The starting design is a nanobody of 122 residues, modelled with all three CDR loops and part of its framework against the bacterial large ribosomal subunit protein uL23. All structures here are computed, and every binding outcome is inferred from them rather than measured.

Target sequence: MKDYRDVIIRPIITEQSMKLNEEHNKVTFEVAKDTNKIEVRQAVENLFGVKVKKVNIMNTKPKKKRVGRYTGKVGGYKKAVVTLAEGNNIPLFASEEE

Starting nanobody: DVQLVESGGGLVQPGGSLRLSCAASGRTSNIMIMGWFRQAPGKEREFIGAIDVKYGDIYYALSEKGRFTISRDNSKNTLYLQMNSLRPEDTAVYYCAAQAFSESIGRYVAYWGQGTLVTVSS

Computed backbone of the complex, before any changes:
């Protein structure tokens, strides 16, 4: 069994993900490239102690990023938008639910 | 487990600046994200912004107007909040927080510092 911390890489906190959280109780994570909806649900439920209603997975395209005088490739990661069941939230993610 | 200690708060005049610090100790390798919050008297706790510890991406609340800057010194496990152009409505207790894996509980949990008071007044 894969370690759940290897499935969930980090939260993605952007203007869009913050709106999704406020409006639809959704939390967005970067996830392992070779994962699936079942693994993501299990990982989120176990790592954060919440119930998950739905998982949507999507892949983002890589893009070039200039950092000073260096150019590197950024992106090309798998993203999961996780809808939490009613009455569940994950603190410290955008928009501070109470 | 993780301990967070804020410092740098105090009394400042309108238009002034302050830099807050948050020193993290304990099992700091278990921290996923660190952030700043504030709570003014009689108001709800307000998110200011956060940093992804692993990749260094910085996020600000939708309401943030660009007067505050978050940074982190990886070598010292210290999170900073640079506050510029301070106004009386910025008066609040400022809290450092971290989402970190708790080995004793087996889950990610939120850890909070004690808070540091910032008063903006003539």
């Amino acid at each position: 069994m894969k370690d759940y911390r290897d499935v969930i890489i980090r939260p993605i906190i952007t203007e869009q993900s913050m709106k999704l959280n406020e409006e639809h109780n959704k939390v967005t994570f970067e996830v392992a490239k070779d994962t699936n909806k079942i693994e993501v649900r299990q990982a989120v439920e176990n790592l954060f102690g919440v119930k998950v209603k739905k998982v949507n997975i999507m892949n983002t395209k890589p893009k070039k990023k200039r950092v000073g005088r260096y150019t590197g490739k950024v992106g090309g990661y798998k993203k999961a938008v996780v809808t939490l069941a009613e009455g569940n939230n994950i603190p410290l993610f955008a928009s501070e639910e109470e | 487990d993780v301990q967070l200690v804020e410092s740098g708060g105090g009394l400042v005049q309108p238009g002034g600046s302050l830099r807050l610090s948050c020193a993290a100790s304990g099992r700091t390798s278990n921290i996923m994200i660190m952030g700043w919050f504030r709570q003014a008297p009689g108001k709800e706790r307000e998110f200011i912004g956060a940093i992804d510890v692993k990749y260094g991406d910085i996020y600000y609340a939708l309401s943030e107007k660009g007067r505050f800057t978050i940074s982190r010194d990886n070598s010292k496990n210290t999170l900073y909040l640079q506050m510029n152009s301070l106004r009386p409505e910025d008066t609040a207790v400022y809290y450092c927080a971290a989402q970190a894996f708790s080995e004793s509980i087996g889950r990610y949990v939120a850890y909070w510092g004690q808070g540091t008071l910032v008063t903006v007044s003539s």

Numbering is sequential along each chain, not an antibody scheme, and residues belong to the nanobody unless assigned to the target.

In CDR2, Asp52 and Asp57 form salt bridges with target Arg10, which also packs against Tyr55 and hydrogen bonds to Tyr59. In CDR1, Met32 and Ile33 cover target Pro11. In CDR3, Phe101, Arg107 and Tyr108 gather around target Leu47, while Ala97 and Gln99 join framework Phe37 against target Leu92. This design is the first baseline, the best design so far against which a trial is judged.

## Trial 1: positions 59 and 107

Changing tyrosine 59 to methionine and arginine 107 to leucine likely worsens binding. Met59 still meets target Ile13 and Thr14 and adds target Met18, but lacks the hydroxyl for the hydrogen bond to target Arg10. Leu107 extends its contact from target Leu47 to target Phe48 and Gly49. The lost bond may outweigh the added packing, and neither change is kept.

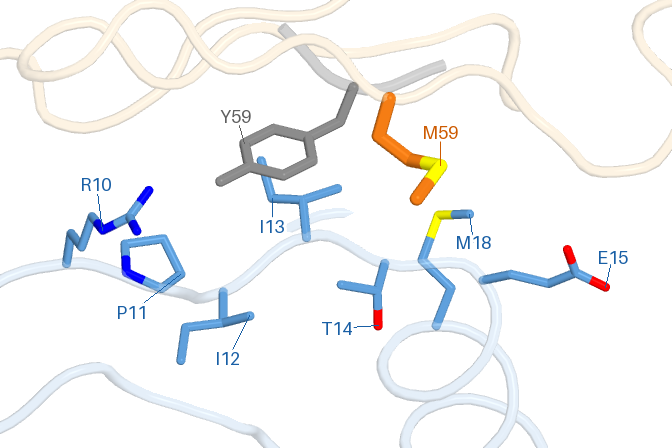
Tyrosine 59 (gray) to methionine (orange), with target residues including Arg10, Ile13 and Met18 in blue. These views use one predicted model apiece and draw its polar contacts as dashes; the text goes by what most predictions agree on, which may be fewer bonds.

## Trial 2: positions 50 and 110

If alanine 50 were changed to valine and alanine 110 to asparagine, predicted binding would improve. Neither alanine touches the target consistently, whereas Val50 reaches target Ile13 and Asn110 lies against target Pro91 and Leu92. Gln99 also gains a hydrogen bond to the backbone of target Pro91, and Asp52 takes over from Tyr59 against target Ile13. The larger side chains plausibly fill empty space, though their contributions cannot be separated. Both enter the baseline.

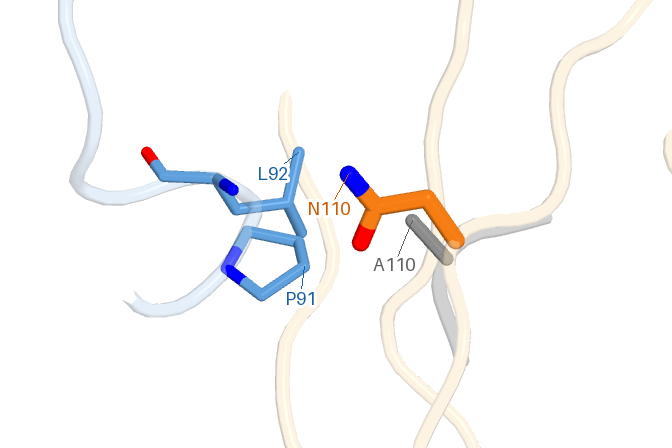
Alanine 110 to asparagine, beside target Pro91 and Leu92.

## Trial 3: positions 99 and 107

With glutamine 99 changed to leucine and arginine 107 to valine, the modelled hold is about as firm as the baseline's. Leu99 stays against target Leu92 but cannot hydrogen bond to target Pro91. Val107 keeps target Leu47 and adds target Phe48. Loss and gain may cancel, or both may be minor. The baseline stands.

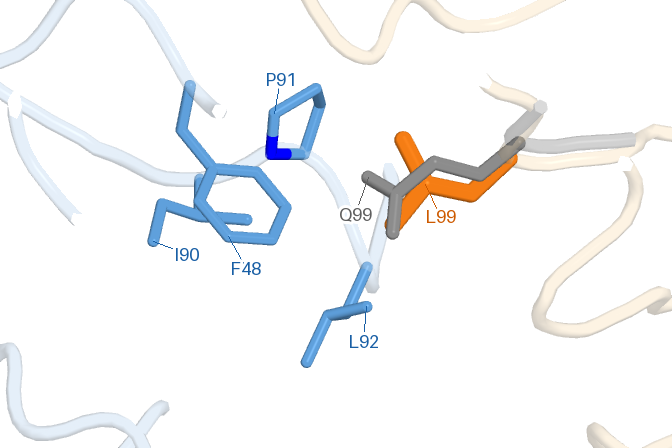
Glutamine 99 to leucine, near target Pro91 and Leu92.

## Trial 4: positions 58, 101 and 108

Modelling suggests that changing isoleucine 58 to valine, phenylalanine 101 to aspartate and tyrosine 108 to tryptophan severely hinders recognition. The variant cannot be placed reliably, so its contacts are unknown. In the baseline, Ile58 only grazes target Ile13, while Phe101 and Tyr108 both cover target Leu47, making the aromatic replacements the likelier causes. None is kept.

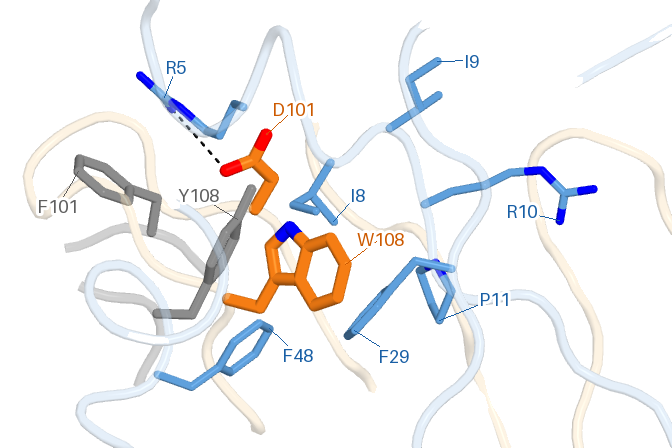
Tyrosine 108 to tryptophan and phenylalanine 101 to aspartate, with target Arg5, Arg10 and Phe48.

## Trial 5: positions 57, 98 and 107

Changing aspartate 57 to methionine, alanine 98 to valine and arginine 107 to isoleucine gives a much weaker predicted binder. Met57 forfeits the salt bridge to target Arg10, Val98 remains marginal, and Gln99 loses its hydrogen bond. Ile107 covers target Leu47 and Phe48 just as the tolerated valine does, so the missing charge at 57 is the leading suspect. The variant is dropped.

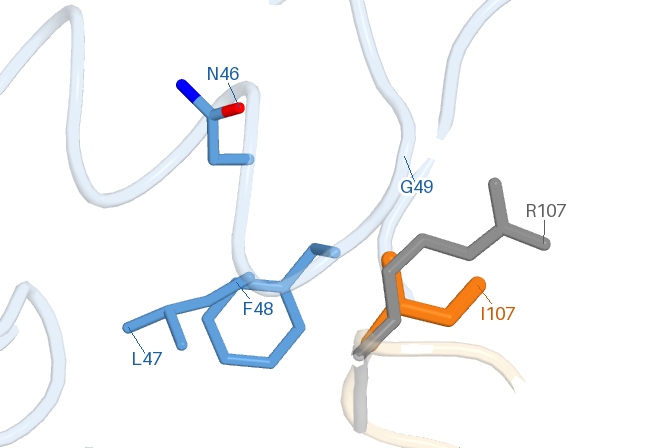
Arginine 107 to isoleucine, beside target Leu47 and Phe48.

## Trial 6: positions 101 and 108

For phenylalanine 101 to aspartate with tyrosine 108 to phenylalanine, the prediction is much worse binding. No dependable complex emerges. Position 108 loses only a hydroxyl, whereas position 101 trades a ring lying on target Arg5 and Leu47 for a short carboxylate. Any attraction to the arginine probably fails to repay the lost nonpolar cover. The baseline is unchanged.

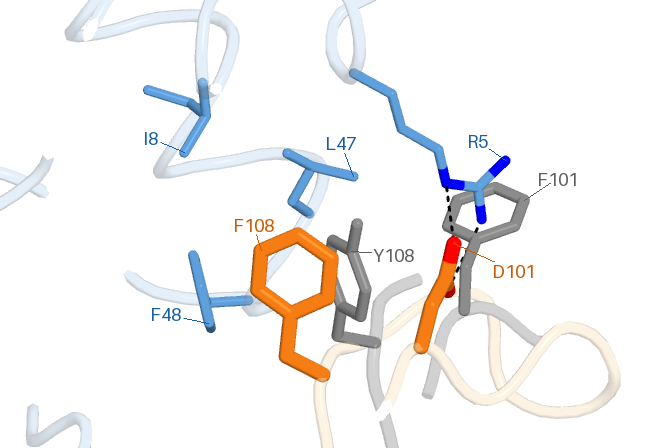
Tyrosine 108 to phenylalanine and phenylalanine 101 to aspartate, with target Arg5, Leu47 and Phe48.

## Trial 7: positions 51 and 55

Were isoleucine 51 changed to phenylalanine and tyrosine 55 to tryptophan, binding would be expected to suffer. Phe51 loses a glancing contact with target Ile13, which Tyr59 now touches, and Trp55 rests on target Arg10 as the tyrosine does. These contacts do not explain the decline. Neither change is retained.

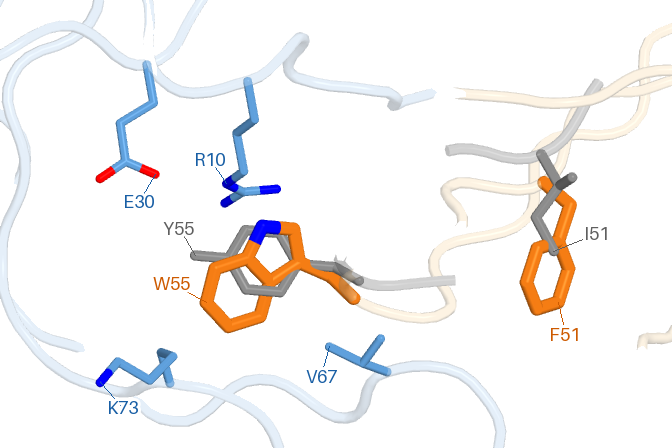
Tyrosine 55 to tryptophan and isoleucine 51 to phenylalanine, with target Arg10 and Glu30.

## Trial 8: positions 107 and 108

With arginine 107 changed to methionine and tyrosine 108 to tryptophan, the computed hold is far looser than the baseline's. The variant has no trustworthy placement and is set aside. Baseline Tyr108 fits against target Leu47 and Phe48 while its backbone hydrogen bonds to that leucine's backbone. A bulkier indole may disrupt this fit, consistent with trial 4, although Met107 could contribute.

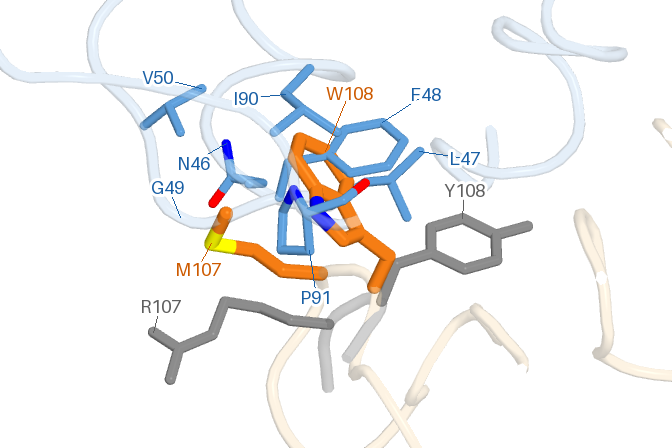
Tyrosine 108 to tryptophan and arginine 107 to methionine, overlaid on the baseline pose near target Leu47 and Phe48.

## Trial 9: positions 32, 33 and 59

Changing methionine 32 to isoleucine, isoleucine 33 to threonine and tyrosine 59 to lysine yields a far weaker binder in the model. The nanobody shifts: Ile32 leaves target Phe48, Thr33 leaves target Leu92, and Lys59 exchanges target Glu15 and Met18 for target Thr14. The Asp57 salt bridge also disappears, suggesting that reshaping these packing residues disturbs the fit elsewhere. The baseline remains.

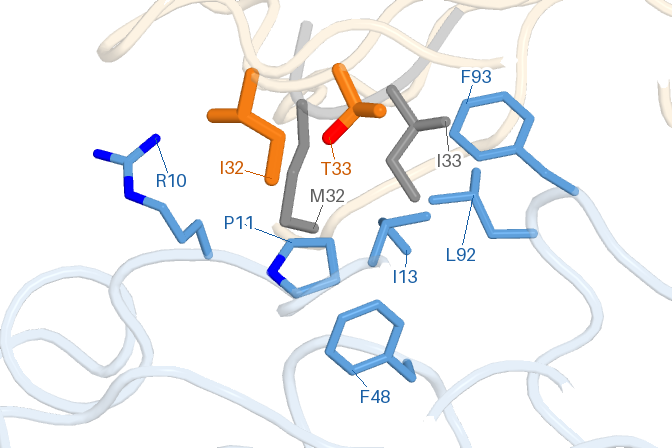
Isoleucine 33 to threonine and methionine 32 to isoleucine, with target Pro11, Phe48 and Phe93.

## Trial 10: positions 58 and 106

Changing isoleucine 58 to aspartate and glycine 106 to arginine is predicted to give a roughly equally effective binder. Both original residues merely brush the target. Asp58 makes no lasting contact, and Arg106 brings its positive charge close to target Arg5. New packing, of Gln99 on target Phe48 and Arg107 on target Gly49, may offset that repulsion and the loss of the Gln99 hydrogen bond. Neither change is adopted.

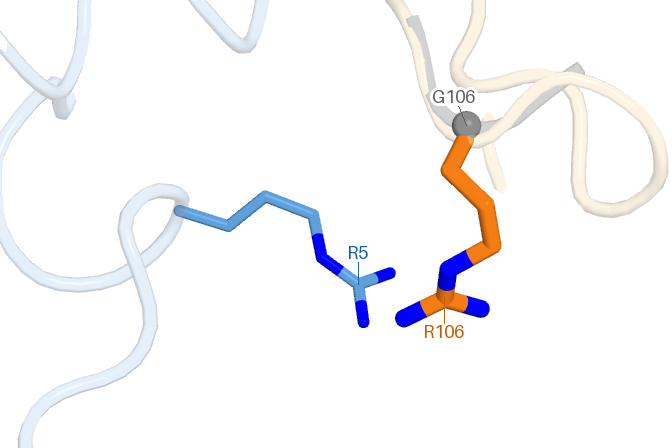
Glycine 106 to arginine, near target Arg5.

## Trial 11: positions 52 and 107

For aspartate 52 to asparagine with arginine 107 to aspartate, the expectation is much worse binding. No credible arrangement is found. Asparagine resembles aspartate in shape but cannot form its salt bridge with target Arg10, while Asp107 would put a short acid beside hydrophobic target Leu47. Either could be responsible, and both are discarded.

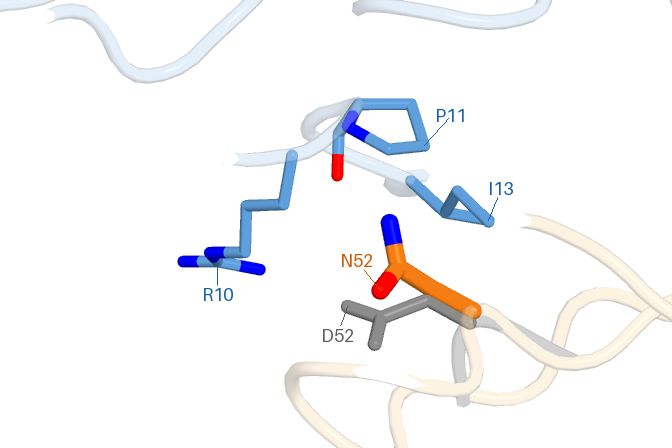
Aspartate 52 to asparagine, overlaid on the baseline pose near target Arg10, Pro11 and Ile13.

## Trial 12: positions 52 and 99

If aspartate 52 were changed to glutamate and glutamine 99 to methionine, modelled binding would improve. One methylene longer, Glu52 keeps the salt bridge and the contact with target Ile13, and adds packing against target Arg10 and Pro11. Met99 leaves target Pro91 and Leu92 for target Phe48, a suitable partner for its flexible, nonpolar chain. Phe37 and Ala97 gain target Phe93, although Val50 and Asn110 each lose some contact. Better packing plausibly explains the gain, and the pair joins the baseline.

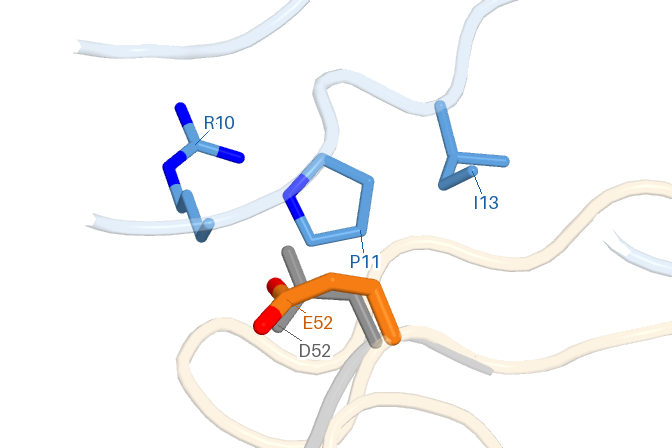
Aspartate 52 to glutamate, beside target Arg10, Pro11 and Ile13.

## Trial 13: positions 99 and 108

With methionine 99 changed to leucine and tyrosine 108 to arginine, the predicted hold is much looser than the baseline's. Both positions keep their partners, including the backbone bond to target Leu47, but Met32 loses target Phe48 and Glu52 loses target Pro11. A charged group probably substitutes poorly for a ring on this hydrophobic patch, though losing Met99 may also matter. Neither change is kept.

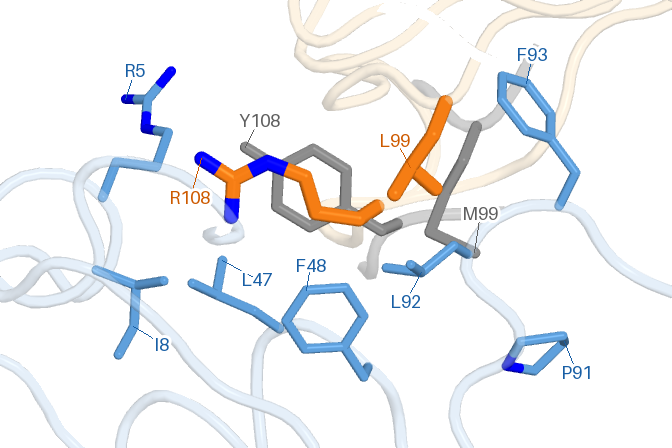
Tyrosine 108 to arginine and methionine 99 to leucine, with target Leu47, Phe48 and Leu92.

## Trial 14: positions 30, 32 and 58

Modelling suggests that changing asparagine 30 to glutamine, methionine 32 to leucine and isoleucine 58 to threonine enhances recognition. Asn30 scarcely reaches target Arg5, whereas the longer Gln30 hydrogen bonds to it. Leu32 preserves the nonpolar contact with target Pro11 and Phe48, and Thr58 stays peripheral. The new bond is the most visible explanation, but its effect is not isolated. All three changes carry forward.

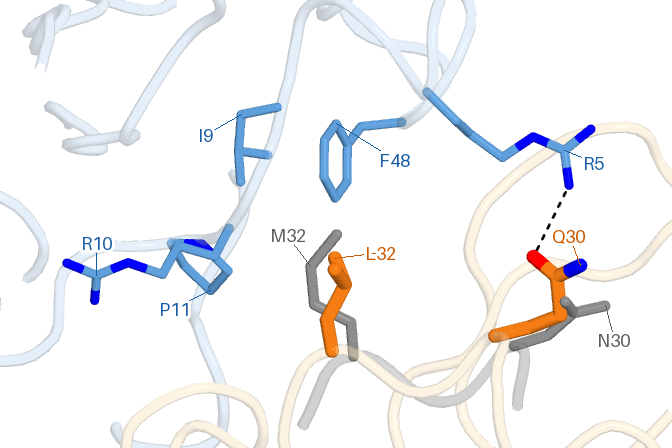
Methionine 32 to leucine and asparagine 30 to glutamine, with target Arg5, Pro11 and Phe48.

## Trial 15: positions 54, 101 and 107

Changing lysine 54 to tyrosine, phenylalanine 101 to aspartate and arginine 107 to tyrosine produces a far weaker predicted binder. As with the other Asp101 variants, its position on the target is unresolved. That recurrence implicates the aspartate, although replacing Lys54, which lies along target Ile9 and Arg10, or Arg107 may add to the cost. The baseline holds.

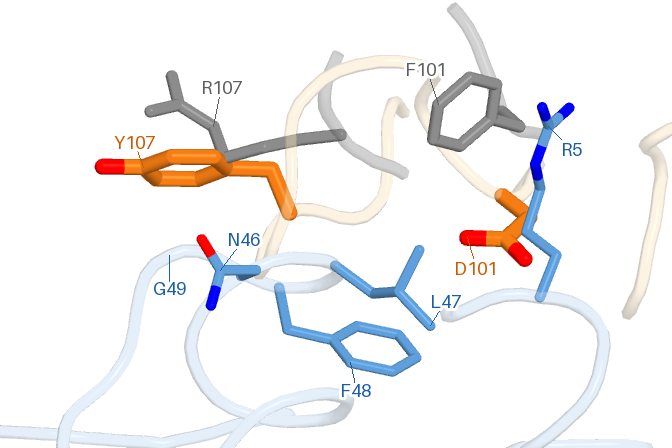
Arginine 107 to tyrosine and phenylalanine 101 to aspartate, overlaid on the baseline pose near target Arg5 and Leu47.

## Trial 16: positions 33, 59 and 108

For isoleucine 33 to tryptophan, tyrosine 59 to histidine and tyrosine 108 to isoleucine, the computed outcome is much worse binding. Trp33 gains target Pro11 and Ile13 but leaves target Leu92, His59 loses target Ala94, and Ile108 retains the tyrosine's partners. Leu32 loses its packing and Gln30 its hydrogen bond, suggesting that the bulky tryptophan displaces CDR1. None is adopted.

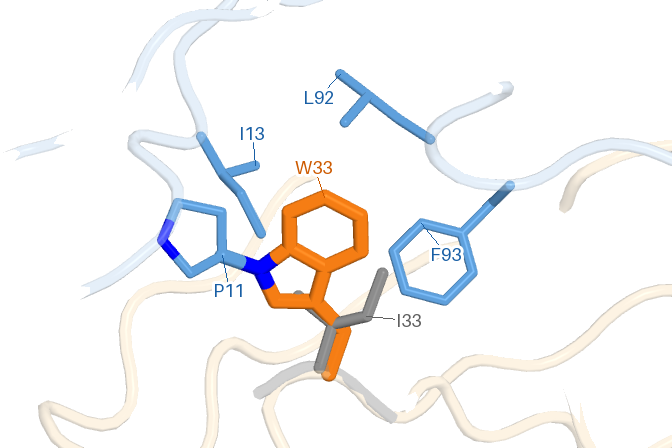
Isoleucine 33 to tryptophan, among target Pro11, Ile13, Leu92 and Phe93.

## The resulting interface

The best design is that of trial 14, carrying Gln30, Leu32, Val50, Glu52, Thr58, Met99 and Asn110. It is predicted to bind far better than the start, through a confidently modelled interface.

Final nanobody: DVQLVESGGGLVQPGGSLRLSCAASGRTSQILIMGWFRQAPGKEREFIGVIEVKYGDTYYALSEKGRFTISRDNSKNTLYLQMNSLRPEDTAVYYCAAMAFSESIGRYVNYWGQGTLVTVSS

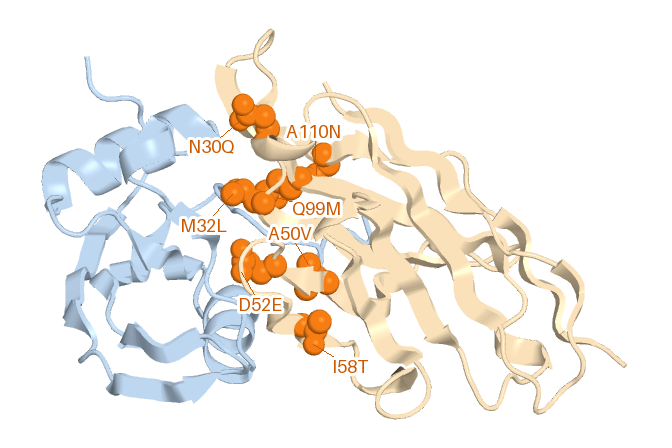
The final complex, with the target pale blue, the nanobody pale orange and side chains differing from the start as orange spheres.

The predictions favor acids at 52 and 57 around target Arg10, with glutamate supplying extra reach at 52 and Lys54 and Tyr55 packing alongside. They favor the rings of Phe101 and Tyr108 over target Leu47, and Gln30 and Glu103 as polar partners for target Arg5. Medium-sized hydrophobic residues suit 32 and 33, while Ile33, Phe37, Phe47, Val50 and Ala97 surround target Phe93. Tyr59 covers target Glu15, Met18 and Ala94, and peripheral position 58 appears to accept polar residues.

Because changes come in groups, the cautions are inferences. The predictions disfavor neutralizing either acid facing target Arg10, placing aspartate at 101, making 33 bulky or polar, and replacing Tyr59 or Tyr108, even with another aromatic residue.